# Side-chain changes in a minibinder against a Paracoccus DUF6950 protein

The surface that this binder covered on the DUF6950 domain-containing protein from Paracoccus was built from strands bearing aromatic side chains, together with loops and helical segments carrying charged ones. The binder was a helical miniprotein of 67 residues.

Target sequence, possibly a single domain of the protein: MITPLYAELNRWRITPWEWGCMDCVLSLADWCVAQGWADPMEDVRMTYHDRSSCQRETGFLRDPLGITSRCFEDVACLPPVGEAAPGDIAILSFGPYQHFGAIWTGKNGWASKDEGGVTFYDARLVPQVLRIWGVGYAP

Starting binder sequence: QSSEFREMVKSMTIDEKFKARREINTAIVAAIEADDPKSRELIKELLKLYDILNEAINKQLEKEFEQ

Computed backbone of the complex, before any changes:
């Protein structure tokens, strides 16, 4: 018995990391589309291919909320929320230049697409959650 | 222990540091799930390593962006 959320996480696990195609933020955009939203990252996909070009083209590494608030809030119209429900997405921060996208699973904490597949972070291990957007996921 | 790990971390590339942190994070989550006395002691040690890696990653990224 697998939910749509865990089916998505399994897809993340087996899909290779590729800057600008399948990374910690584009995986969130793919999830939003799967849940019926307009593609938040339509204009961003395929515009970068490594860490350096990602920063140059999007500014994400220094100012993740600049690009992601525009994409998730203005393009896709997802609502910011104060508390995550399962399936909601967020930007997590581990320091000034350490930001990444993640999805809230509930029981298993935050799940993030990375170069090794998917990593789960217990909420207590996350120093800061910069912003959460409601996806309206109903398992 | 910690000093040995700090020395090992100095020789890691940024990608190796991220990989190590992911592995330590996964071990912490598993130990939390196991919830026994040995696992609770392990969590304390793993958190020390986790903090060392986070500090090293932040320092390396800060240097990269200080151009």
């Amino acid at each position: 018995m697998i939910t749509p959320l865990y089916a998505e996480l399994n897809r993340w696990r087996i899909t290779p990391w590729e800057w600008g195609c399948m990374d910690c933020v584009l995986s969130l955009a793919d999830w939003c589309v799967a849940q019926g939203w307009a593609d938040p990252m339509e204009d961003v996909r395929m515009t970068y291919h490594d860490r350096s070009s990602c920063q140059r083209e999007t500014g994400f590494l220094r100012d993740p909320l600049g690009i992601t608030s525009r994409c998730f809030e203005d393009v896709a119209c997802l609502p910011p929320v104060g508390e995550a429900a399962p399936g909601d997405i967020a930007i997590l921060s581990f320091g000034p230049y350490q930001h990444f996208g993640a999805i809230w699973t509930g029981k298993n904490g935050w799940a993030s697409k990375d170069e090794g597949g998917v990593t789960f972070y217990d909420a207590r291990l996350v120093p800061q959650v910069l912003r959460i957007w409601g996806v309206g996921y109903a398992p | 222990q910690s000093s040995e790990f700090r020395e090992m971390v100095k020789s890691m590339t940024i990608d190796e540091k991220f990989k190590a942190r992911r592995e330590i994070n996964t071990a912490i989550v598993a130990a939390i799930e196991a919830d026994d006395p040995k696992s609770r002691e392990l969590i304390k040690e793993l958190l020390k390593l986790y903090d060392i890696l986070n500090e090293a990653i932040n320092k390396q990224l800060e240097k990269e962006f200080e151009q």

All structures and binding outcomes described here were computational predictions, and none was measured.

The starting binder met the target with its second and third helices. From helix 2, R21 formed a hydrogen bond to target Q98, R22 made a salt bridge with target D114, N25 bonded to the backbone of target F120, and I28 rested on target L125. From helix 3, Y50 lay against target F94 and I57 against target Q98, while N58 bonded to both of those target residues. Farther along, binder L61, E62 and F65 gathered around target Y97.

Each mutant carried one change to the baseline, meaning the best design up to that point. Every change was made in the binder.

## F65→Q

Consider F65→Q, which left predicted binding about the same. Near the end of helix 3, the phenylalanine had touched target Q55, L61 and Y97, with its backbone bonded to target R62. Glutamine gave up the Q55 and L61 contacts but lay against Y97 and R62, hydrogen bonding to the latter. Binder R22 also lost its packing against target D114. The polar side chain may have made up for the missing ring, but the starting design remained the baseline.

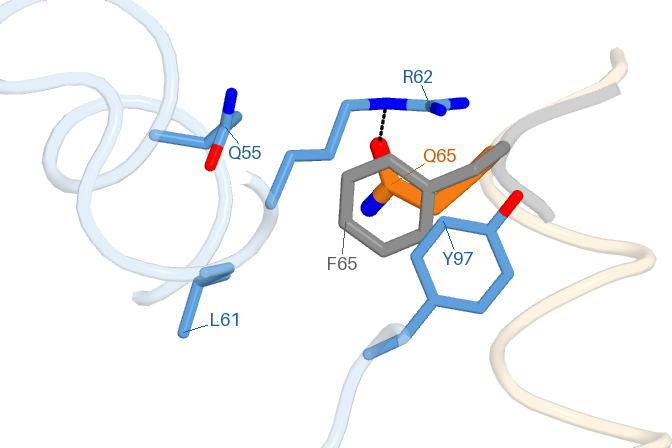
F65→Q, with the old side chain in gray, the new one in orange, and target Q55, L61, R62 and Y97 in blue. Only one of the repeated predictions is pictured each time, with dashes for its possible hydrogen bonds; a bond that most other predictions lack is treated as absent in the text.

## I57→H

Owing to I57→H, the complex was predicted to weaken. Isoleucine in helix 3 had rested against target Q98, whereas the histidine could not be placed reliably. A flat, polar ring may be a poor substitute for a branched hydrocarbon here, although there were no dependable new contacts to support that reading.

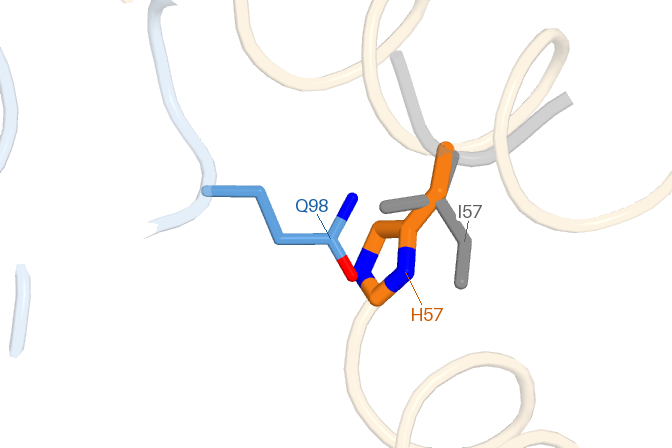
I57→H beside target Q98.

## D15→A

Here D15→A kept computed binding steady. The aspartate in helix 2 had sat near another negative charge, target E115, and alanine made no lasting contact. Binder R22 shifted its packing from target D114 to T119, and the backbone of binder F65 lost its bond to target R62. Removing an apparent repulsion brought no net benefit, and the change was not kept.

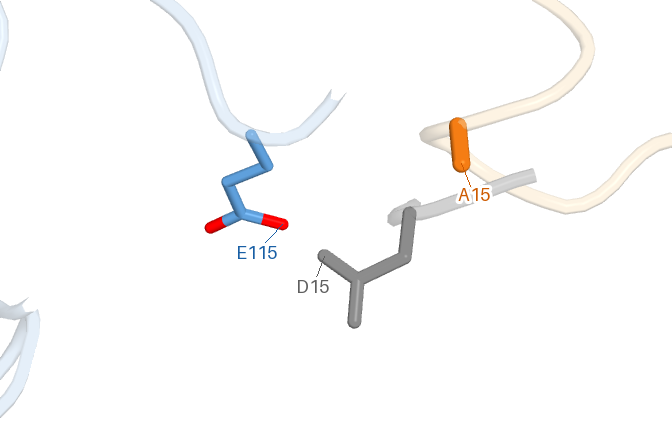
D15→A with target E115.

## F65→A

Consider F65→A, which had little effect on modelled binding. Alanine preserved the backbone hydrogen bond to target R62 and still touched target Y97, but no longer reached target Q55 or L61. Together with the glutamine mutant, this suggested that the large ring added little, despite the breadth of surface it covered.

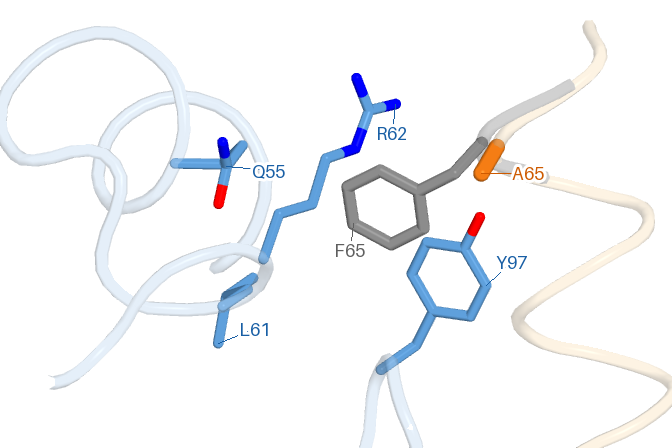
F65→A among target Q55, L61, R62 and Y97.

## N25→K

Owing to N25→K, the modelled complex weakened greatly. The asparagine in helix 2 had hydrogen bonded to the backbone of target F120 and leaned on target Y121, both in a strand. The position of the lysine was uncertain. A short, neutral amide suits pairing with an exposed strand backbone, and a long, charged side chain probably could not reproduce that fit.

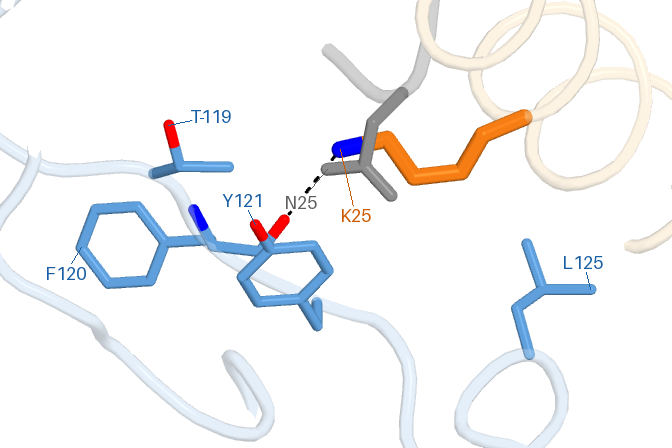
N25→K with target T119, F120, Y121 and L125.

## I28→Y

Here I28→Y left expected binding essentially level. Isoleucine in helix 2 had contacted target L125, and tyrosine kept that contact while extending to target D122. Elsewhere, binder R22 ceased to pack against target D114. The site evidently had room for a ring without rewarding it, and the baseline was still the starting design.

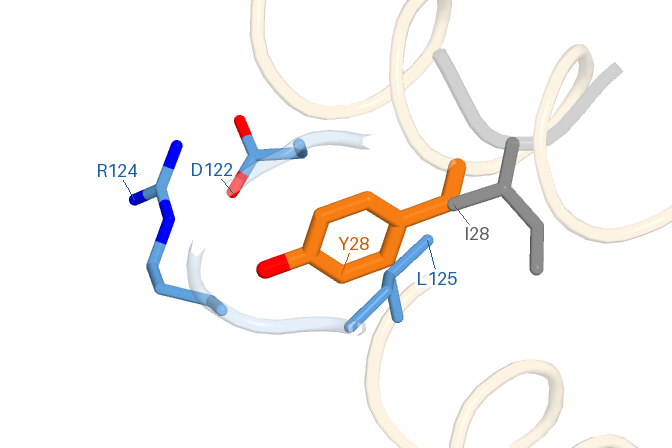
I28→Y near target D122, R124 and L125.

## R21→F

Consider R21→F, which greatly improved predicted binding. The arginine in helix 2 had hydrogen bonded to target Q98, whereas phenylalanine settled against target F94. Binder N54 gained hydrogen bonds to target Q98 and the F94 backbone, and binder Y50 gained one to the backbone of target L125, although binder N25 lost its bond to target F120.

A likely explanation was that an aromatic ring could cover this nonpolar patch without the cost of stripping water from a charged group, while target Q98 found another polar partner. This mutant became the baseline.

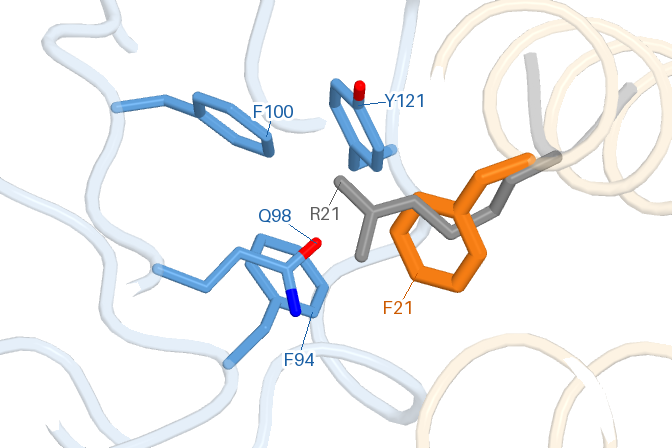
R21→F among target F94, Q98, F100 and Y121.

## I32→W

Owing to I32→W, the complex was computed to be weaker than the new baseline. Isoleucine in helix 2 had touched target D122, and tryptophan spread across target D122, R124 and L125, while binder F65 lost its packing against target R62. Wider coverage did not help, and the contacts gave no clear reason for the decline.

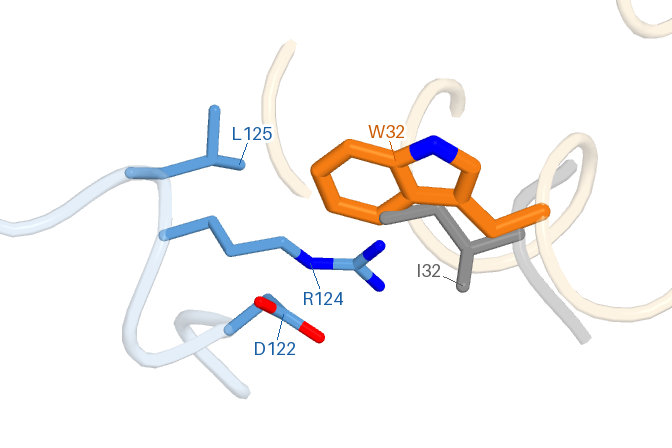
I32→W with target D122, R124 and L125.

## D15→Q

Here D15→Q held predicted binding where it was. Glutamine removed the negative charge near target E115 and, like alanine before it, found no stable partner. With both neutral replacements behaving alike, the closeness of the acidic groups appeared to cost little, perhaps because water screened them.

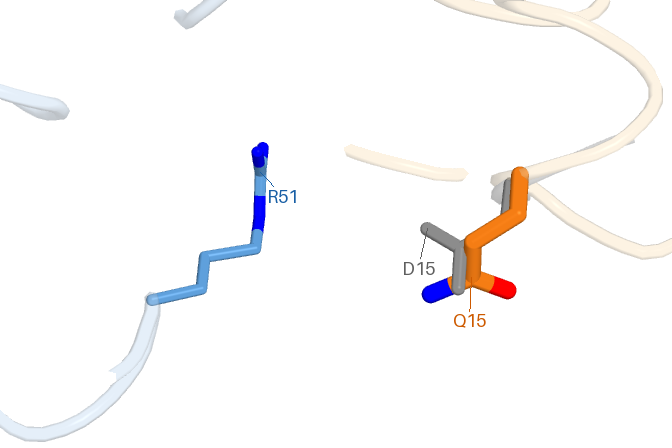
D15→Q with target R51.

## I32→L

Consider I32→L, which made little difference to computed binding. Leucine lay against target D122 just as isoleucine had. The two side chains share their size and nonpolar character, and the position of the branch seemed unimportant at this site. The baseline kept I32.

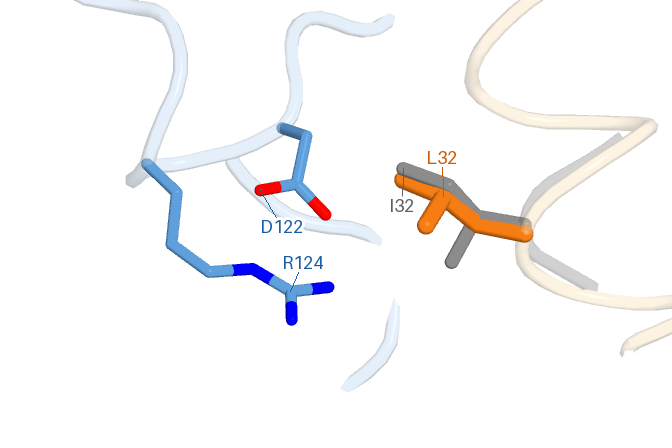
I32→L near target D122 and R124.

## I57→K

Owing to I57→K, predicted binding fell sharply. Lysine maintained the packing against target Q98 and added a hydrogen bond to it. Further bonds appeared from binder N25 to the target F120 backbone and from the binder N54 backbone to target Q98, while that from binder Y50 to target L125 disappeared. The new bonds apparently could not compensate for replacing a well-fitted nonpolar side chain with a flexible, charged one.

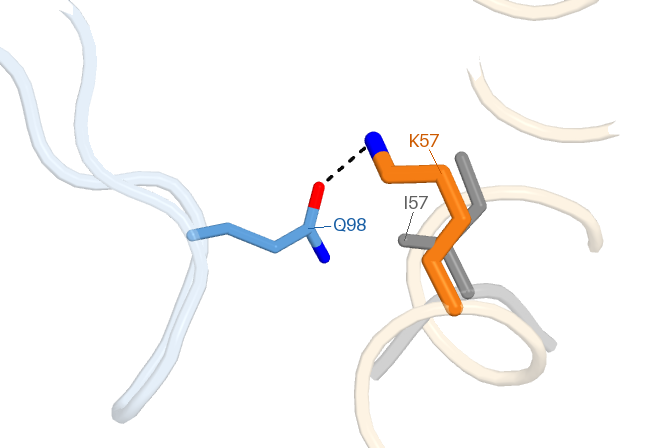
I57→K beside target Q98.

## T26→F

Here T26→F lowered modelled binding by a wide margin. Threonine in helix 2 had only grazed target T119, and phenylalanine made no persistent contact. Binder N25 regained its bond to target F120, but binder Y50 lost its packing against target F94. The bulky ring may have disturbed how the helices sat on the target, since its own contacts did not explain so large a loss.

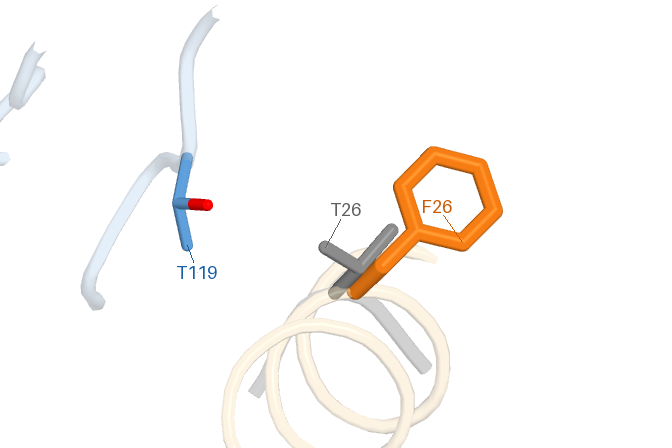
T26→F with target T119.

## F21→M

Consider F21→M, which made expected binding much worse. Where phenylalanine had lain against target F94, methionine merely brushed target Q98. Methionine is nonpolar but flexible and lacks a broad, flat face, so hydrophobic character alone seemed insufficient at this position.

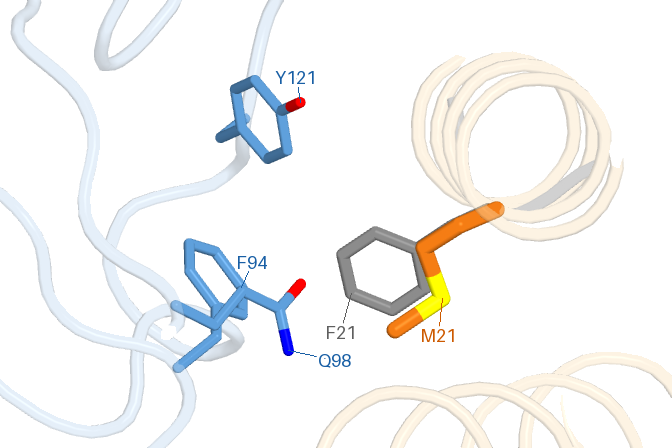
F21→M among target F94, Q98 and Y121.

## R22→I

Owing to R22→I, the complex was expected to weaken. Isoleucine in helix 2 touched target D114 and T119 as arginine had, but could not form the salt bridge with D114. Binder F21 gained contact with target F100 and Y121, and binder N25 recovered its bond to target F120. Against this, binder Y50 and N54 lost their bonds to the target backbone, and binder L61 parted from target Q98. The missing charge pair was a plausible cause of the decline.

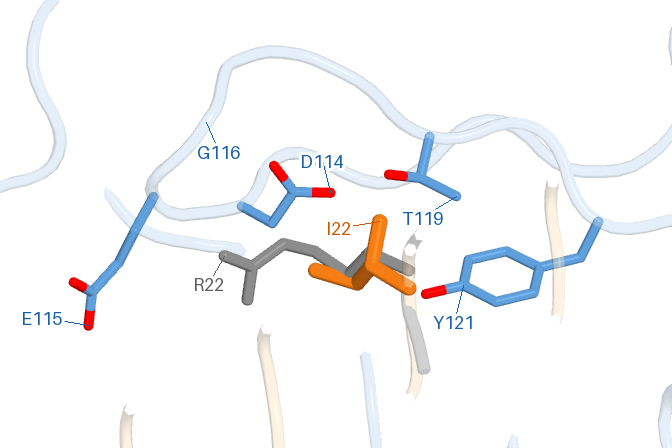
R22→I with target D114, E115, G116, T119 and Y121.

## R22→L

Here R22→L lowered predicted binding. Leucine likewise kept the packing against target D114 and T119 without the salt bridge. Binder F21 again reached target F100 and Y121, and binder I14 met target R51, but the same losses recurred at binder Y50, N54 and L61. The two mutants together implied that this acidic target loop preferred a positive partner, and R22 stayed.

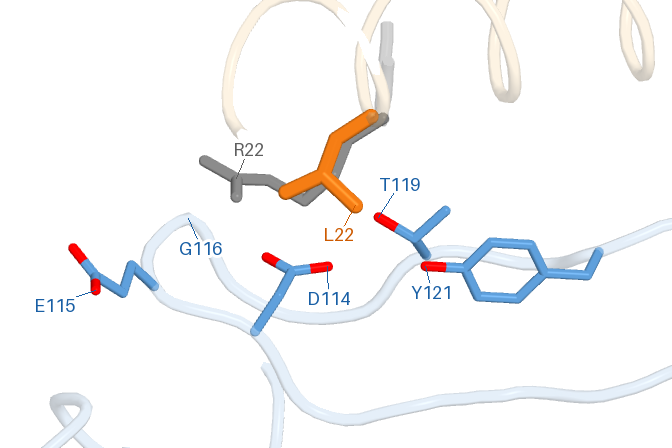
R22→L with target D114, E115, G116, T119 and Y121.

## F21→L

Consider F21→L, which severely reduced computed binding. Leucine lost the contact with target F94 and only skimmed target Q98. Binder Y50 lost its bond to target L125, while binder N25 regained its own to target F120. As with methionine, an aliphatic side chain seemed unable to supply the reach and shape of the ring.

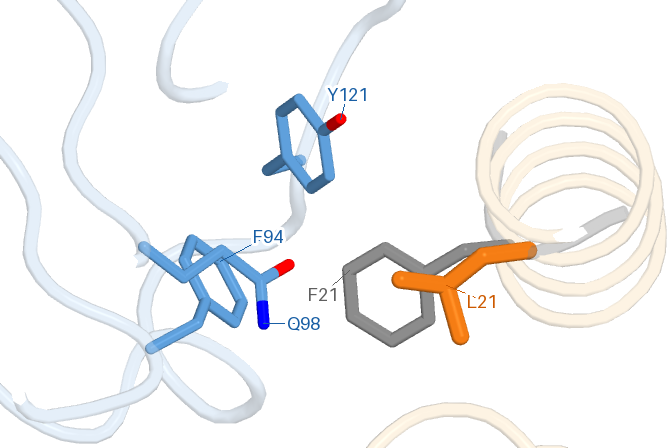
F21→L among target F94, Q98 and Y121.

## I57→V

Owing to I57→V, the modelled complex became much weaker. Valine, just one carbon smaller, still touched target Q98, but binder L61 no longer did. That modest difference hardly accounted for the size of the effect. With histidine and lysine also unfavorable, the position appeared to depend on the particular size and shape of isoleucine.

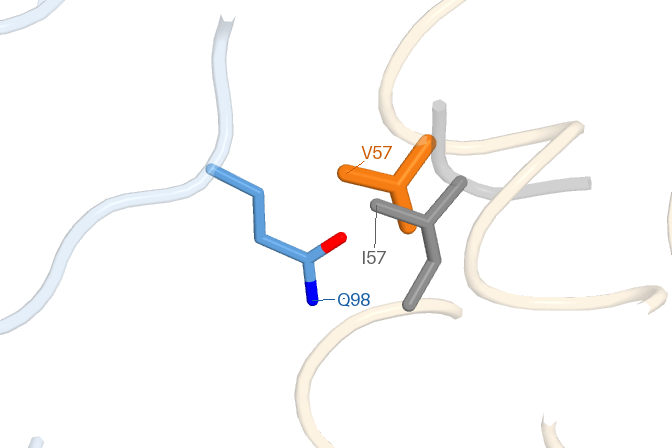
I57→V beside target Q98.

## N54→I

Here N54→I raised predicted binding. The asparagine in helix 3 had hydrogen bonded to target Q98 and to the backbone of target F94, and isoleucine exchanged those bonds for packing against F94. Binder F21 gained contact with target F100 and Y121, and binder I14 with target R51. Binder Y50 lost its bond to target L125, and binder L61 and F65 drew away from target Q98 and Y97, respectively.

Hydrogen bonds at an interface largely replace bonds to water, so fuller nonpolar coverage of the aromatic patch may have been worth more. The change was carried forward, giving a baseline with both F21 and I54.

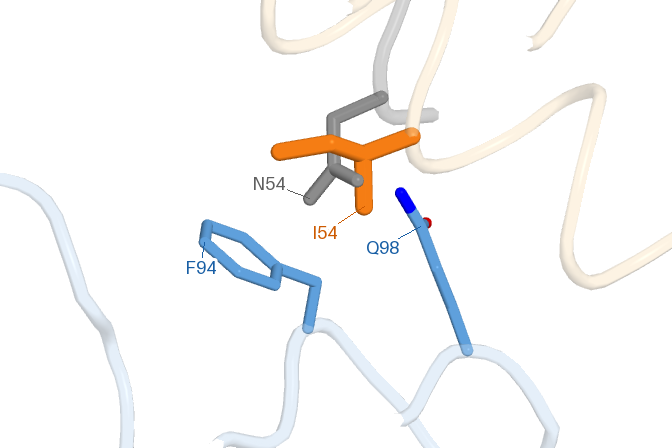
N54→I with target F94 and Q98.

## I32→W in the presence of I54

Consider I32→W on this baseline, where it left computed binding about the same. Isoleucine now scarcely reached target D122 and R124, whereas tryptophan lay against both and against target L125. Binder Y50 also recovered its bond to the backbone of target L125. A change that had been unfavorable earlier was thus tolerated in a different setting, but it offered no advantage and was not kept.

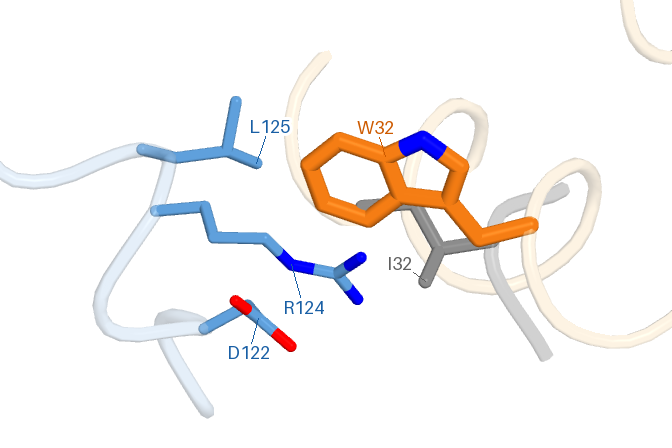
I32→W near target D122, R124 and L125.

## The design carrying R21→F and N54→I

The best design combined R21→F with N54→I. It was predicted to bind far better than the starting design, and its interface was modelled with confidence.

Final binder sequence: QSSEFREMVKSMTIDEKFKAFREINTAIVAAIEADDPKSRELIKELLKLYDILIEAINKQLEKEFEQ

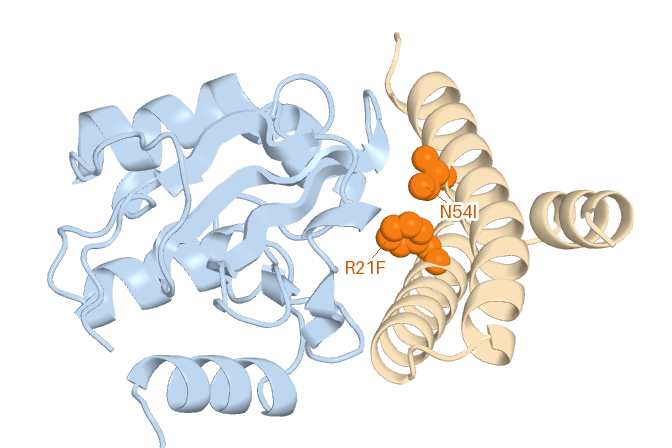
The whole final complex, with the target in pale blue, the binder in pale orange, and the side chains changed by R21→F and N54→I as orange spheres.

## What the target favored in a binder

Above all, the predictions favored nonpolar coverage of the aromatic patch formed by target F94, F100 and Y121. In the final complex, binder F21 lay across that patch, with binder Y50 and I54 joining it against target F94. Binder position 21 called for an aromatic ring, as phenylalanine far outperformed arginine, methionine and leucine. At position 54, isoleucine was preferred to a hydrogen-bonding asparagine.

Around this patch, the predictions favored isoleucine at binder position 57 against target Q98, a positive arginine at position 22 opposite target D114, and a short amide at position 25 beside the backbone of target F120. Binder F18 covered target Q98 and F100, and binder N58 bonded to the backbone of target F94, Y97 and Q98, but neither was varied, so their importance remained untested.

Binder positions 15, 28 and 65 tolerated the replacements tried without benefiting from them, and position 32 accepted leucine, while tryptophan there was neutral at best. The changes to avoid, on these predictions, were removing the ring at 21, trading the charge at 22 for a hydrocarbon, placing lysine at 25 or a bulky ring at 26, and making 57 smaller or more polar. Added contacts alone were a poor guide, since several mutants gained them while their predicted binding fell.